# A nanobody against the ribosome maturation factor RimP: computed mutants across the interface

The target is the ribosome maturation factor RimP from a Bacteroidota bacterium.

Target sequence: MIKRQEIEDLIAEQLEGTDQFLVELTINEANKIQVFLDSDSQLTITDCIKVSRQIESNLDREEDDFELNVSSAGLDLPLRKQRQYKKHLNKLMKIKTNNDETLLLRMDKVNDKSIEGIPLKKNKNAKKGAKKQFIELERVEIPFSSIIEGKIEVVF

Starting nanobody, numbered sequentially from its first residue: QVQLQESGGGLVQAGSSLRLACAATGSSLSIARMGWYRQAPGKQRGMVAIIESDGTTEYADSVKGRFTISRDNAKNTVYLQMNSLKPEDTATYYCHAIVPSVSGGYPEVRSYWGQGTQVTVSS

Backbone model:
């Protein structure tokens, strides 16, 4: 039986003293282990290899085999940790709140317990070629406690 | 998908030498971290030797000076030269690869294992 805590401890040991951190760990019923990492700077292939080796070299396979993938948390994944927000200042974000509203937010400040920024609303009357595709709304502060999901919005 | 196939195992007398080979298909190993691990009955699978993509190697203390890991990127193959074999080297030997993948420009690695080859060293 694969123990989640043992994997978390191995990851924490490897990441000690770095600016890297665990974002998400999943173990499915087929014993596929997926590790998502992030850093305050830029996560590299070498960083992922080190974590993969730490797990593969130390995890007990006595009862069960497993498959292991180690990835960075890419732009396509929701932000899972408050720590991830700071490196995305001034980017567009899709924020789902606990009152079932979804906001498009240009986040420009990250506080200890909240984020701040300018909400944007799509201008339904904008014509093709118009410079103003979004209407800026009144500045908001959103507590992390009210965020269900935050995700970087890719601008086309 | 990467597939790893070990060969070169067998039954030998103590003091003998064996050379294990691990041939890969499905991807080039030139950028992968490769390794040999071994597992005796009732024991955990343990690292024996690792070779990085840049050729840097690492060995378990119990095999230093006796075992040498190497790779031949042209043959997409990794070797383990085992000299001065001892009965305690008896185990199933597994080839292991940690392979970088190009996935949307984000760092990702995947781990692959071979099916194993038996090495038995008699006294």
């Amino acid at each position: 039986m694969i123990k989640r805590q043992e994997i978390e401890d191995l990851i924490a040991e490897q990441l000690e003293g770095t600016d890297q951190f665990l974002v998400e760990l999943t173990i499915n019923e087929a014993n596929k282990i997926q590790v998502f990492l992030d850093s305050d700077s830029q996560l590299t292939i070498t960083d992922c290899i080190k974590v993969s080796r730490q797990i593969e070299s130390n995890l007990d396979r006595e009862e069960d085999d497993f498959e292991l993938n180690v990835s960075s948390a890419g732009l396509d994944l929701p932000l899972r940790k408050q720590r991830q927000y700071k490196k995305h200042l001034n980017k567009l974000m899709k924020i789902k709140t606990n009152n079932d509203e979804t906001l498009l937010l240009r986040m420009d400040k990250v506080n200890d317990k909240s984020i701040e920024g300018i909400p944007l609303k799509k201008n339904k009357n904008a014509k093709k070629g118009a410079k103003k595709q979004f209407i800026e709304l009144e500045r908001v502060e959103i507590p992390f406690s009210s965020i269900i999901e935050g995700k970087i919005e890719v601008v086309f | 998908q990467v597939q790893l196939q070990e060969s070169g195992g067998g039954l030998v007398q103590a003091g003998s030498s064996l050379r294990l080979a691990c041939a890969a298909t499905g991807s080039s190993l030139s950028i992968a971290r490769m390794g040999w691990y071994r597992q005796a009955p009732g024991k955990q699978r343990g690292m024996v030797a690792i070779i990085e993509s840049d050729g840097t190697t690492e060995y378990a203390d119990s095999v230093k000076g006796r075992f040498t890991i190497s790779r031949d990127n042209a043959k997409n193959t990794v070797y383990l030269q085992m000299n001065s074999l001892k009965p305690e080297d008896t185990a199933t030997y597994y080839c292991h690869a940690i392979v970088p993948s190009v996935s949307g420009g984000y760092p990702e690695v995947r781990s692959y294992w071979g099916q194993g080859t038996q090495v038995t060293v008699s006294s």

Nothing here is measured: the structures are computed, and each change in binding reflects how favorably a structure prediction model rates that variant's interface.

## CDR3 beside the target strand

The starting nanobody is the first incumbent, and the first mutant carries one swap in CDR3, P107→D. The predicted outcome of P107→D for engagement of the target is a loss, so the starting design stays the incumbent. In the incumbent, the binder's P107 rests against the target's T44, I45 and S72, and its backbone pairs with that of S72. D107 keeps the backbone pairing and adds a side-chain hydrogen bond to the backbone of I45, but its side chain no longer lies against T44 or S72. A likely reason is that a charged side chain is a poor match for a nonpolar neighbor such as I45.

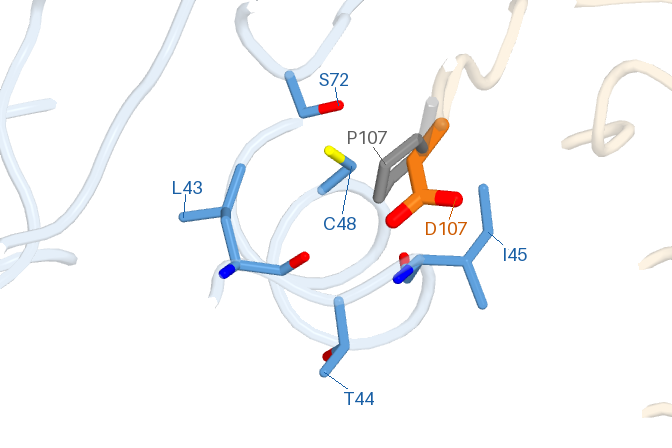
P107→D in close-up, with the old side chain in gray, the new one in orange and the target's L43, T44, I45, C48 and S72 in blue. Dashes in these pictures mark polar contacts in a single prediction; a bond that most other predictions lack is treated as absent in the text.

The second mutant carries S111→A, near the end of CDR3. The thing to know about S111→A is that it is predicted to leave the interaction with the target about as it was, and the incumbent is kept. S111 hydrogen-bonds to the target's E56, touches the same residue, and pairs through its backbone with L68. A111 loses the side-chain hydrogen bond and keeps the rest. The inference is that this one hydrogen bond contributes little in the model.

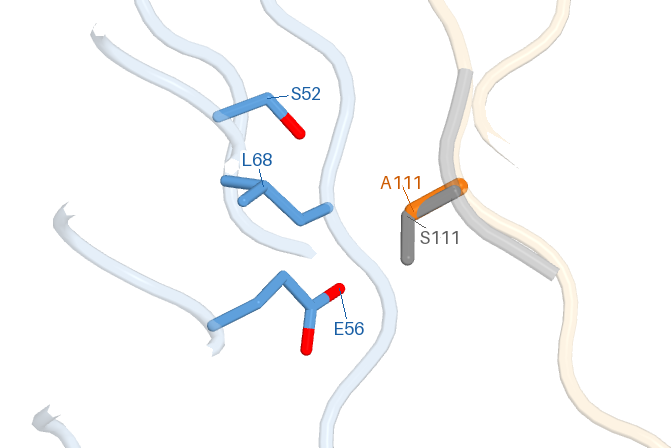
S111→A in close-up, with the target's S52, E56 and L68.

Next comes V109→I, a swap in the middle of the same CDR3 stretch. So, the V109→I variant versus the incumbent: the variant is predicted to bind far weaker, and it is dropped. V109 sits against the target's C48, I49 and V70, and its backbone pairs with V70. For I109 the model offers no placement it trusts, so the new contacts cannot be read. Isoleucine is just slightly larger than valine and equally nonpolar, which suggests that space is tight here.

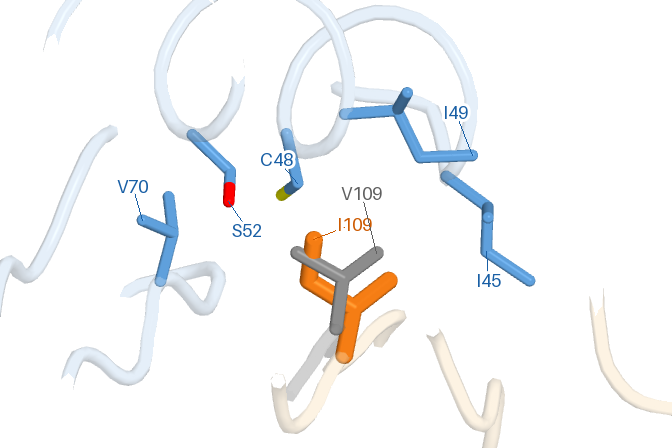
V109→I in close-up, with the target's I45, C48, I49, S52 and V70.

## CDR1, CDR2 and CDR3 around the target helix

This mutant pairs R33→K in CDR1 with P100→S in CDR3. The predicted outcome of R33→K with P100→S for engagement of the target is no real change, and the incumbent stays. R33 touches the target's I49 but also lies near R53, which has the same charge. K33 gives up the I49 contact and keeps the like charge near R53, while S100 still meets I45, as P100 does. Elsewhere, the binder's V102, Y106 and P107 gain contacts with I45, S72 and L43, while I50, H96 and I98 lose contacts with R53, E56 and S52. These gains and losses may simply offset each other.

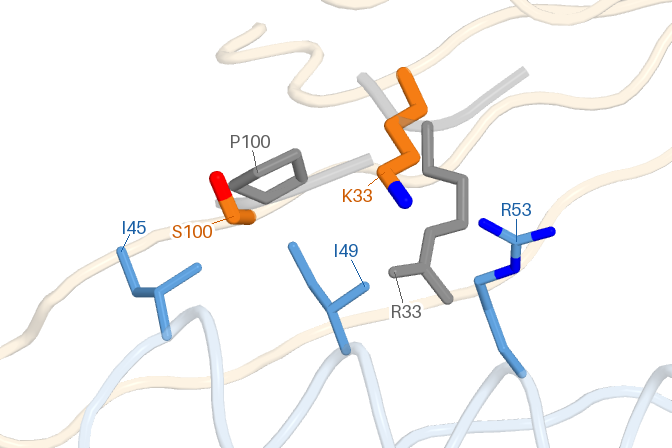
R33→K and P100→S in close-up, with the target's I45, I49 and R53.

The next mutant combines E58→Y in CDR2 with I98→V in CDR3. The thing to know about E58→Y with I98→V is that the pair is predicted to leave the strength of the interaction roughly unchanged, so the incumbent holds. E58 forms a salt bridge with the target's R53, and I98 lies against I49, S52 and R53. Y58 has no lasting partner, and V98 only grazes S52 and E56. The whole binder shifts, however. R33 and I50 lose their contacts, while framework residues Y37, Q44 and R45 pick up R61, the backbone of E63, and D65. These new framework contacts may compensate for what the loops give up.

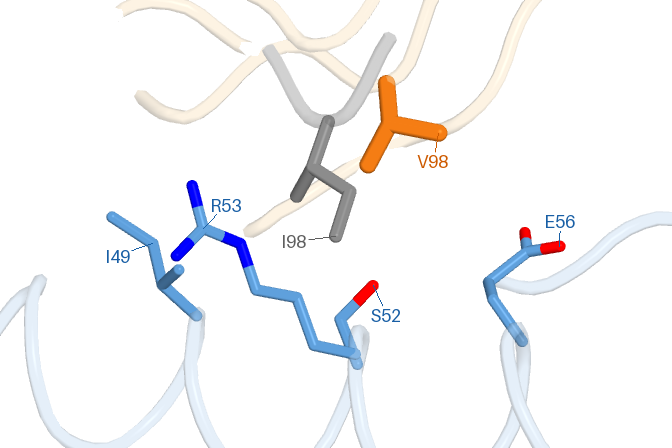
I98→V in close-up, with the target's I49, S52, R53 and E56.

Position 109 returns with V109→P. So, the V109→P variant versus the incumbent: the variant is predicted to bind far weaker, and the incumbent stays. The contacts at stake are again those of V109 with the target's C48, I49 and V70, including the backbone pairing with V70. The model cannot place P109 with confidence. Proline lacks the backbone N–H of other residues, which may make it a poor fit for a stretch that pairs through its backbone.

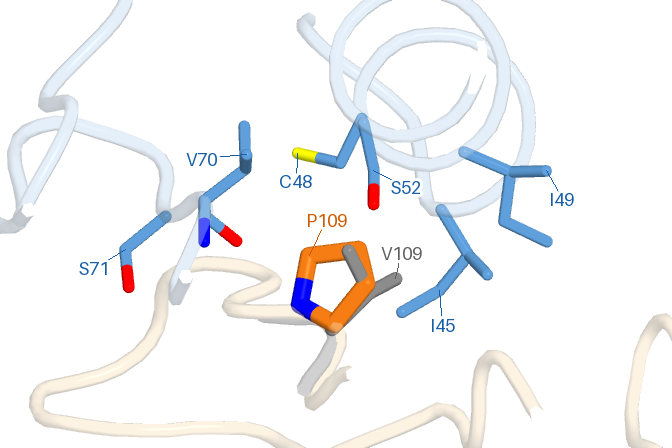
V109→P in close-up, with the mutant laid onto the incumbent's pose beside the target's I45, C48, I49, S52, V70 and S71.

Position 58 also returns, now as E58→K. The predicted outcome of E58→K for engagement of the target is a loss, and the incumbent stays. E58 offers a negative charge to the target's positively charged R53. K58 reverses that charge, and the model gives it no reliable position. Repulsion between like charges is the probable reason, which fits with neutral Y58 appearing in a mutant that holds level.

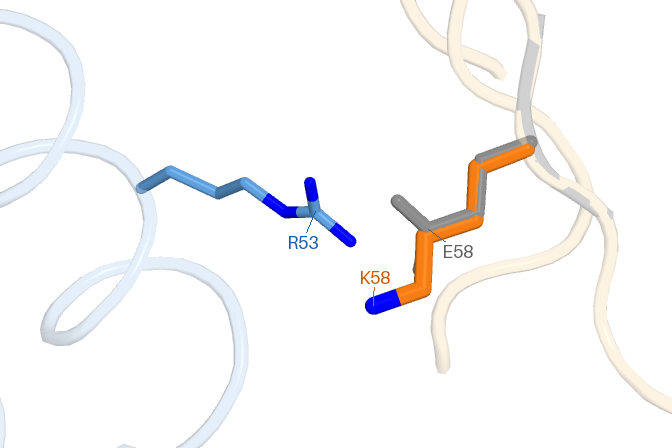
E58→K in close-up, with the mutant laid onto the incumbent's pose beside the target's R53.

## The CDR3 tip

This mutant places two leucines in CDR3, G105→L and P107→L. The thing to know about G105→L with P107→L is that the pair is predicted to strengthen the interaction with the target, and this mutant becomes the incumbent. G105 has no lasting contact. L105 pairs through its backbone with the target's L75 and lies against D76, V154 and F156. L107 keeps P107's contacts with T44, I45 and S72, adds L43, and gains a further backbone hydrogen bond to S72. V102 and V109 also reach I45, though I98 loses S52 and R53, and Y106 loses G74. Added nonpolar surface is the likely reason, but the two leucines cannot be credited separately.

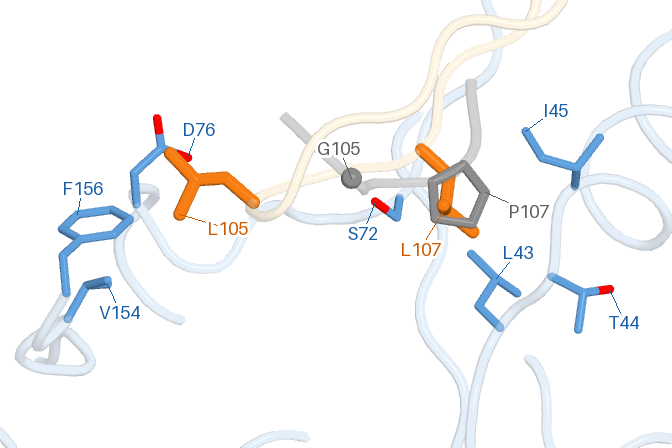
P107→L and G105→L in close-up, with the target's L43, T44, I45, S72, D76, V154 and F156.

On the new incumbent, the next mutant carries Y106→Q and S111→V, both in CDR3. So, the Y106→Q and S111→V variant versus the incumbent: the variant is predicted to bind far weaker, and it is set aside. Y106 only brushes the target's S72 and G74, whereas Q106 touches S71 and G74 and hydrogen-bonds to the backbone of S72. V111 loses the side-chain hydrogen bond to E56 but keeps its contact there and its backbone pairing with L68. Further off, E58 loses its salt bridge with R53, V102 loses I45, and L105 trades F156 for L75. These contacts do not account for so large a drop, especially as S111→A gives up the same hydrogen bond at no clear cost.

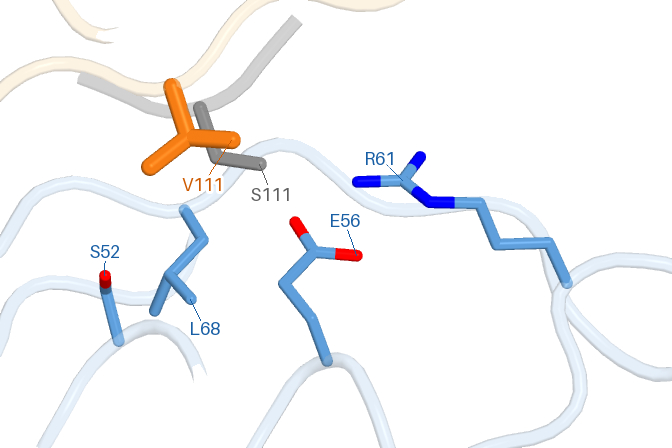
S111→V in close-up, with the target's S52, E56, R61 and L68.

## CDR1 and CDR2

A single swap in CDR1 follows, R33→I. The predicted outcome of R33→I for engagement of the target is an improvement, and this mutant becomes the incumbent. R33 touches the target's I49 while holding a positive charge near R53. I33 keeps the contact with I49 and carries no charge. I98 shifts its contact from I49 to R53. The probable reason is relief from like charges, which also fits the lack of any gain when R33→K keeps the charge.

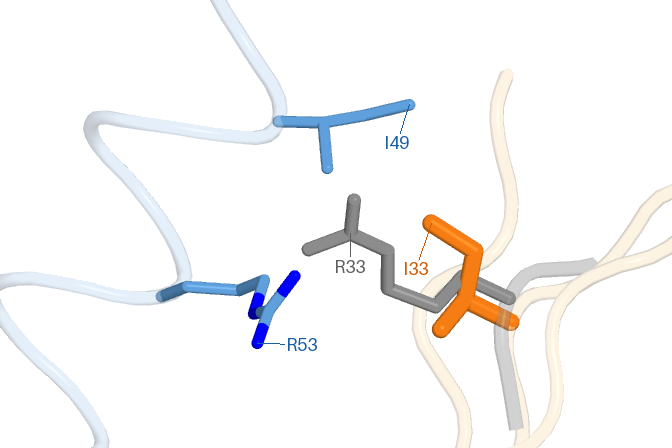
R33→I in close-up, with the target's I49 and R53.

The next mutant carries T56→S in CDR2. The thing to know about T56→S is that it is predicted to leave the interaction with the target essentially alone, and the incumbent stays. Neither T56 nor S56 has a lasting contact with the target. A small change at a position away from the interface would be expected to matter little.

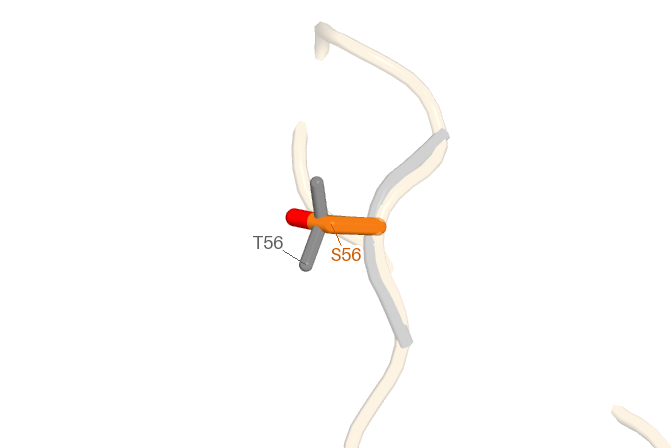
T56→S in close-up, where no target residue is close enough to be drawn.

## Back along CDR3

This mutant brings in two tyrosines, L107→Y and R110→Y. So, the L107→Y and R110→Y variant versus the incumbent: the variant is predicted to bind weaker, and the incumbent stays. L107 reaches the target's L43, T44, I45, C48 and S72. Y107 keeps its backbone bonds to S72 but loses touch with L43 and C48. Y110 keeps R110's contact with N69 and removes a positive charge from near K32. I98 and Y106 gain I49 and G74, while E108 loses S71. Tyrosine may be too bulky or too polar to replace leucine at 107, although the paired swap leaves this open.

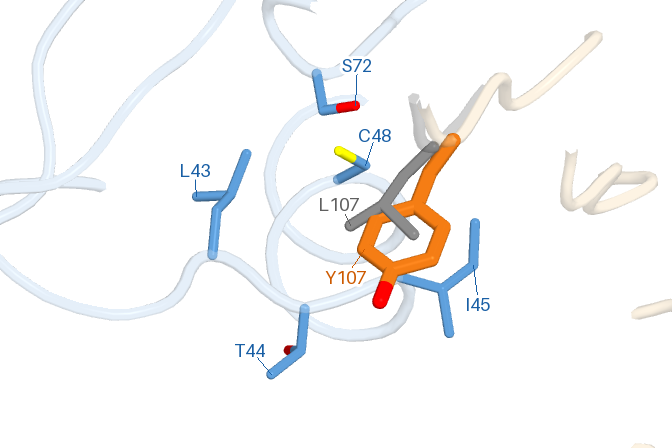
L107→Y in close-up, with the target's L43, T44, I45, C48 and S72.

Two neighbors change in the next mutant, R110→L and S111→Y. The predicted outcome of R110→L with S111→Y for engagement of the target is a heavy loss, and the incumbent stays. R110 lies against the target's N69, near the like-charged K32, and S111 bonds to E56 and pairs with L68. The model settles on no dependable position for either new side chain. Tyrosine is far larger than serine, so crowding at 111 is one possible reason, but the effects of the two swaps cannot be separated.

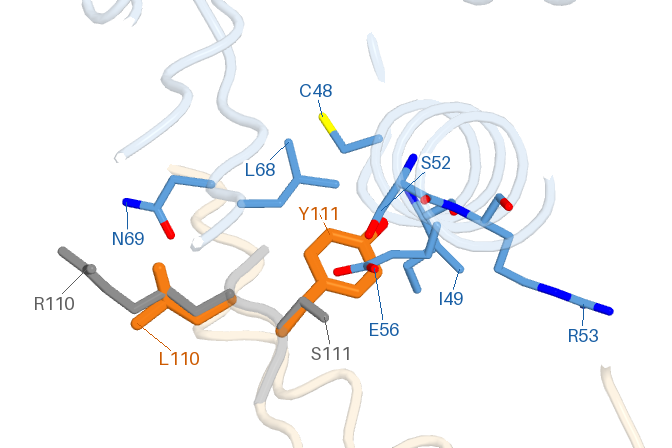
S111→Y and R110→L in close-up, with the mutant laid onto the incumbent's pose beside the target's C48, I49, S52, R53, E56, L68 and N69.

E108→V and S111→L come together in the following mutant. The thing to know about E108→V with S111→L is that the pair is predicted to weaken the interaction with the target severely, so the incumbent stays. E108 hydrogen-bonds to the target's N69 and also touches S71, while S111 keeps its contacts with E56 and L68. Neither V108 nor L111 can be placed with confidence. Larger nonpolar side chains may suit the polar N69 and E56 poorly, though the swaps are not tested apart.

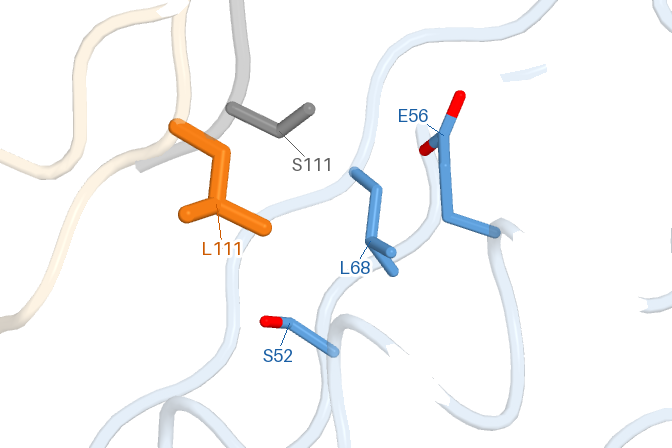
S111→L in close-up, with the target's S52, E56 and L68.

Next come L105→R and R110→Q, both toward more polar contact. So, the L105→R and R110→Q variant versus the incumbent: the two are predicted to bind about equally, and the incumbent is kept. R105 retains the backbone pairing with the target's L75 and forms a salt bridge with D76, where L105 merely touches that residue. Q110 hydrogen-bonds to E67, N69 and the backbone of L68, and no longer sets a positive charge near K32. E108 loses S71. Losing leucine's nonpolar surface may cancel what the new polar bonds add.

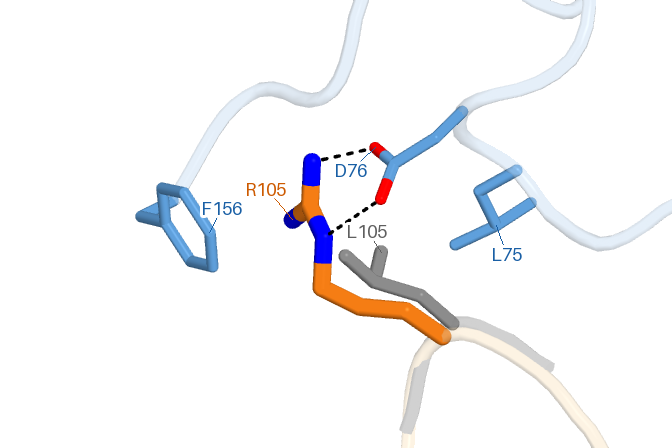
L105→R in close-up, with the target's L75, D76 and F156.

CDR2 and CDR3 change together in I50→W with L107→Q. The predicted outcome of I50→W with L107→Q for engagement of the target is a loss, and the incumbent stays. I50 only skims the target's R53, and W50 makes firmer contact with it. Q107 hydrogen-bonds to the backbones of L43, T44 and I45 but no longer lies against L43, C48 or S72. E58 also loses its salt bridge with R53. A polar side chain is probably a weaker match than leucine for I45 and C48, though W50 may contribute to the loss.

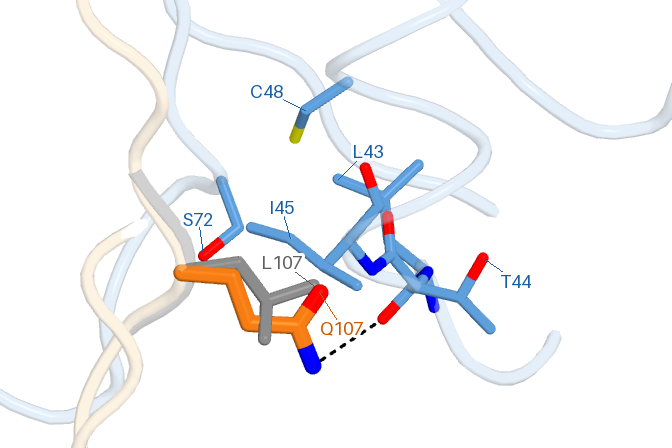
L107→Q in close-up, with the target's L43, T44, I45, C48 and S72.

The next mutant joins G104→P and S111→N in CDR3. The thing to know about G104→P with S111→N is that the pair is predicted to strengthen the interaction with the target, and this mutant becomes the incumbent. P104 grazes the target's L75 much as G104 does. N111 exchanges the hydrogen bond to E56 for one to S52, adds a side-chain bond to the backbone of L68, and keeps its contact with E56 and its backbone pairing with L68. H96 loses E56. Asparagine's capacity for several hydrogen bonds is a plausible reason, but P104 may also contribute.

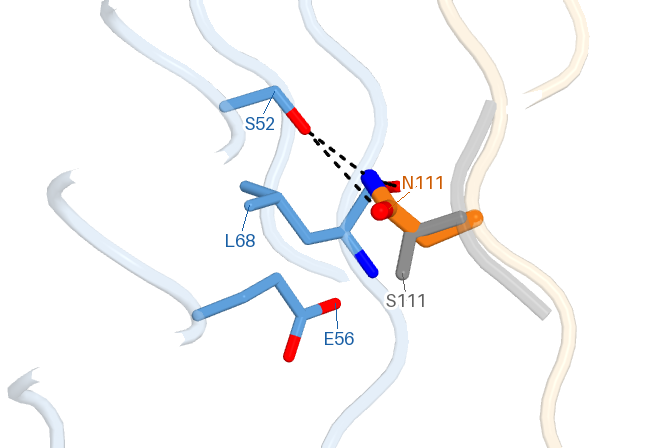
S111→N in close-up, with the target's S52, E56 and L68.

## The best design

That mutant is the best design overall. It carries R33→I, G104→P, G105→L, P107→L and S111→N, and it is predicted to bind far more strongly than the starting nanobody, through an interface the model places with confidence.

Best design: QVQLQESGGGLVQAGSSLRLACAATGSSLSIAIMGWYRQAPGKQRGMVAIIESDGTTEYADSVKGRFTISRDNAKNTVYLQMNSLKPEDTATYYCHAIVPSVSPLYLEVRNYWGQGTQVTVSS

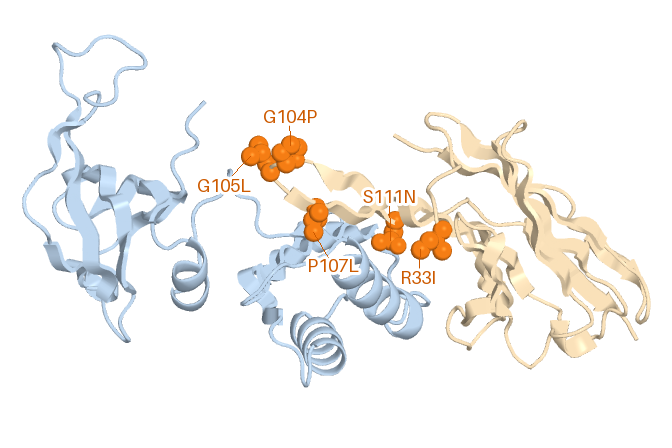
The whole complex, with the target in pale blue, the binder in pale orange and the side chains that differ from the start as orange spheres.

## What this target wants from a binder

The predictions favor a CDR3 that pairs through its backbone with the target's strand at L68, V70 and S72, while its nonpolar side chains meet I45, C48 and I49. Position 109 is the strictest: valine is favored, and both isoleucine and proline are predicted to cost heavily. At 107, leucine is the best choice seen. Aspartate alone is a loss there, and tyrosine and glutamine each appear in a losing pair. Leucine at 105 arrives in a winning pair, yet arginine there, alongside R110→Q, holds level, so that position looks more forgiving.

Position 111 favors a small side chain beside E56 and L68. Alanine matches serine, and asparagine belongs to a winning pair. Valine, leucine and tyrosine all come with large predicted losses, though always beside a second swap.

Around the target's R53, the advice is to avoid adding positive charge. Isoleucine at 33 improves on arginine, lysine at 58 is a loss, and the best design sets the binder's E52 in a salt bridge with R53. At the framework edge, W113 holds E56 and R61 throughout the change from start to finish. Extra hydrogen bonds alone are no guide, since several mutants gain them without any predicted benefit.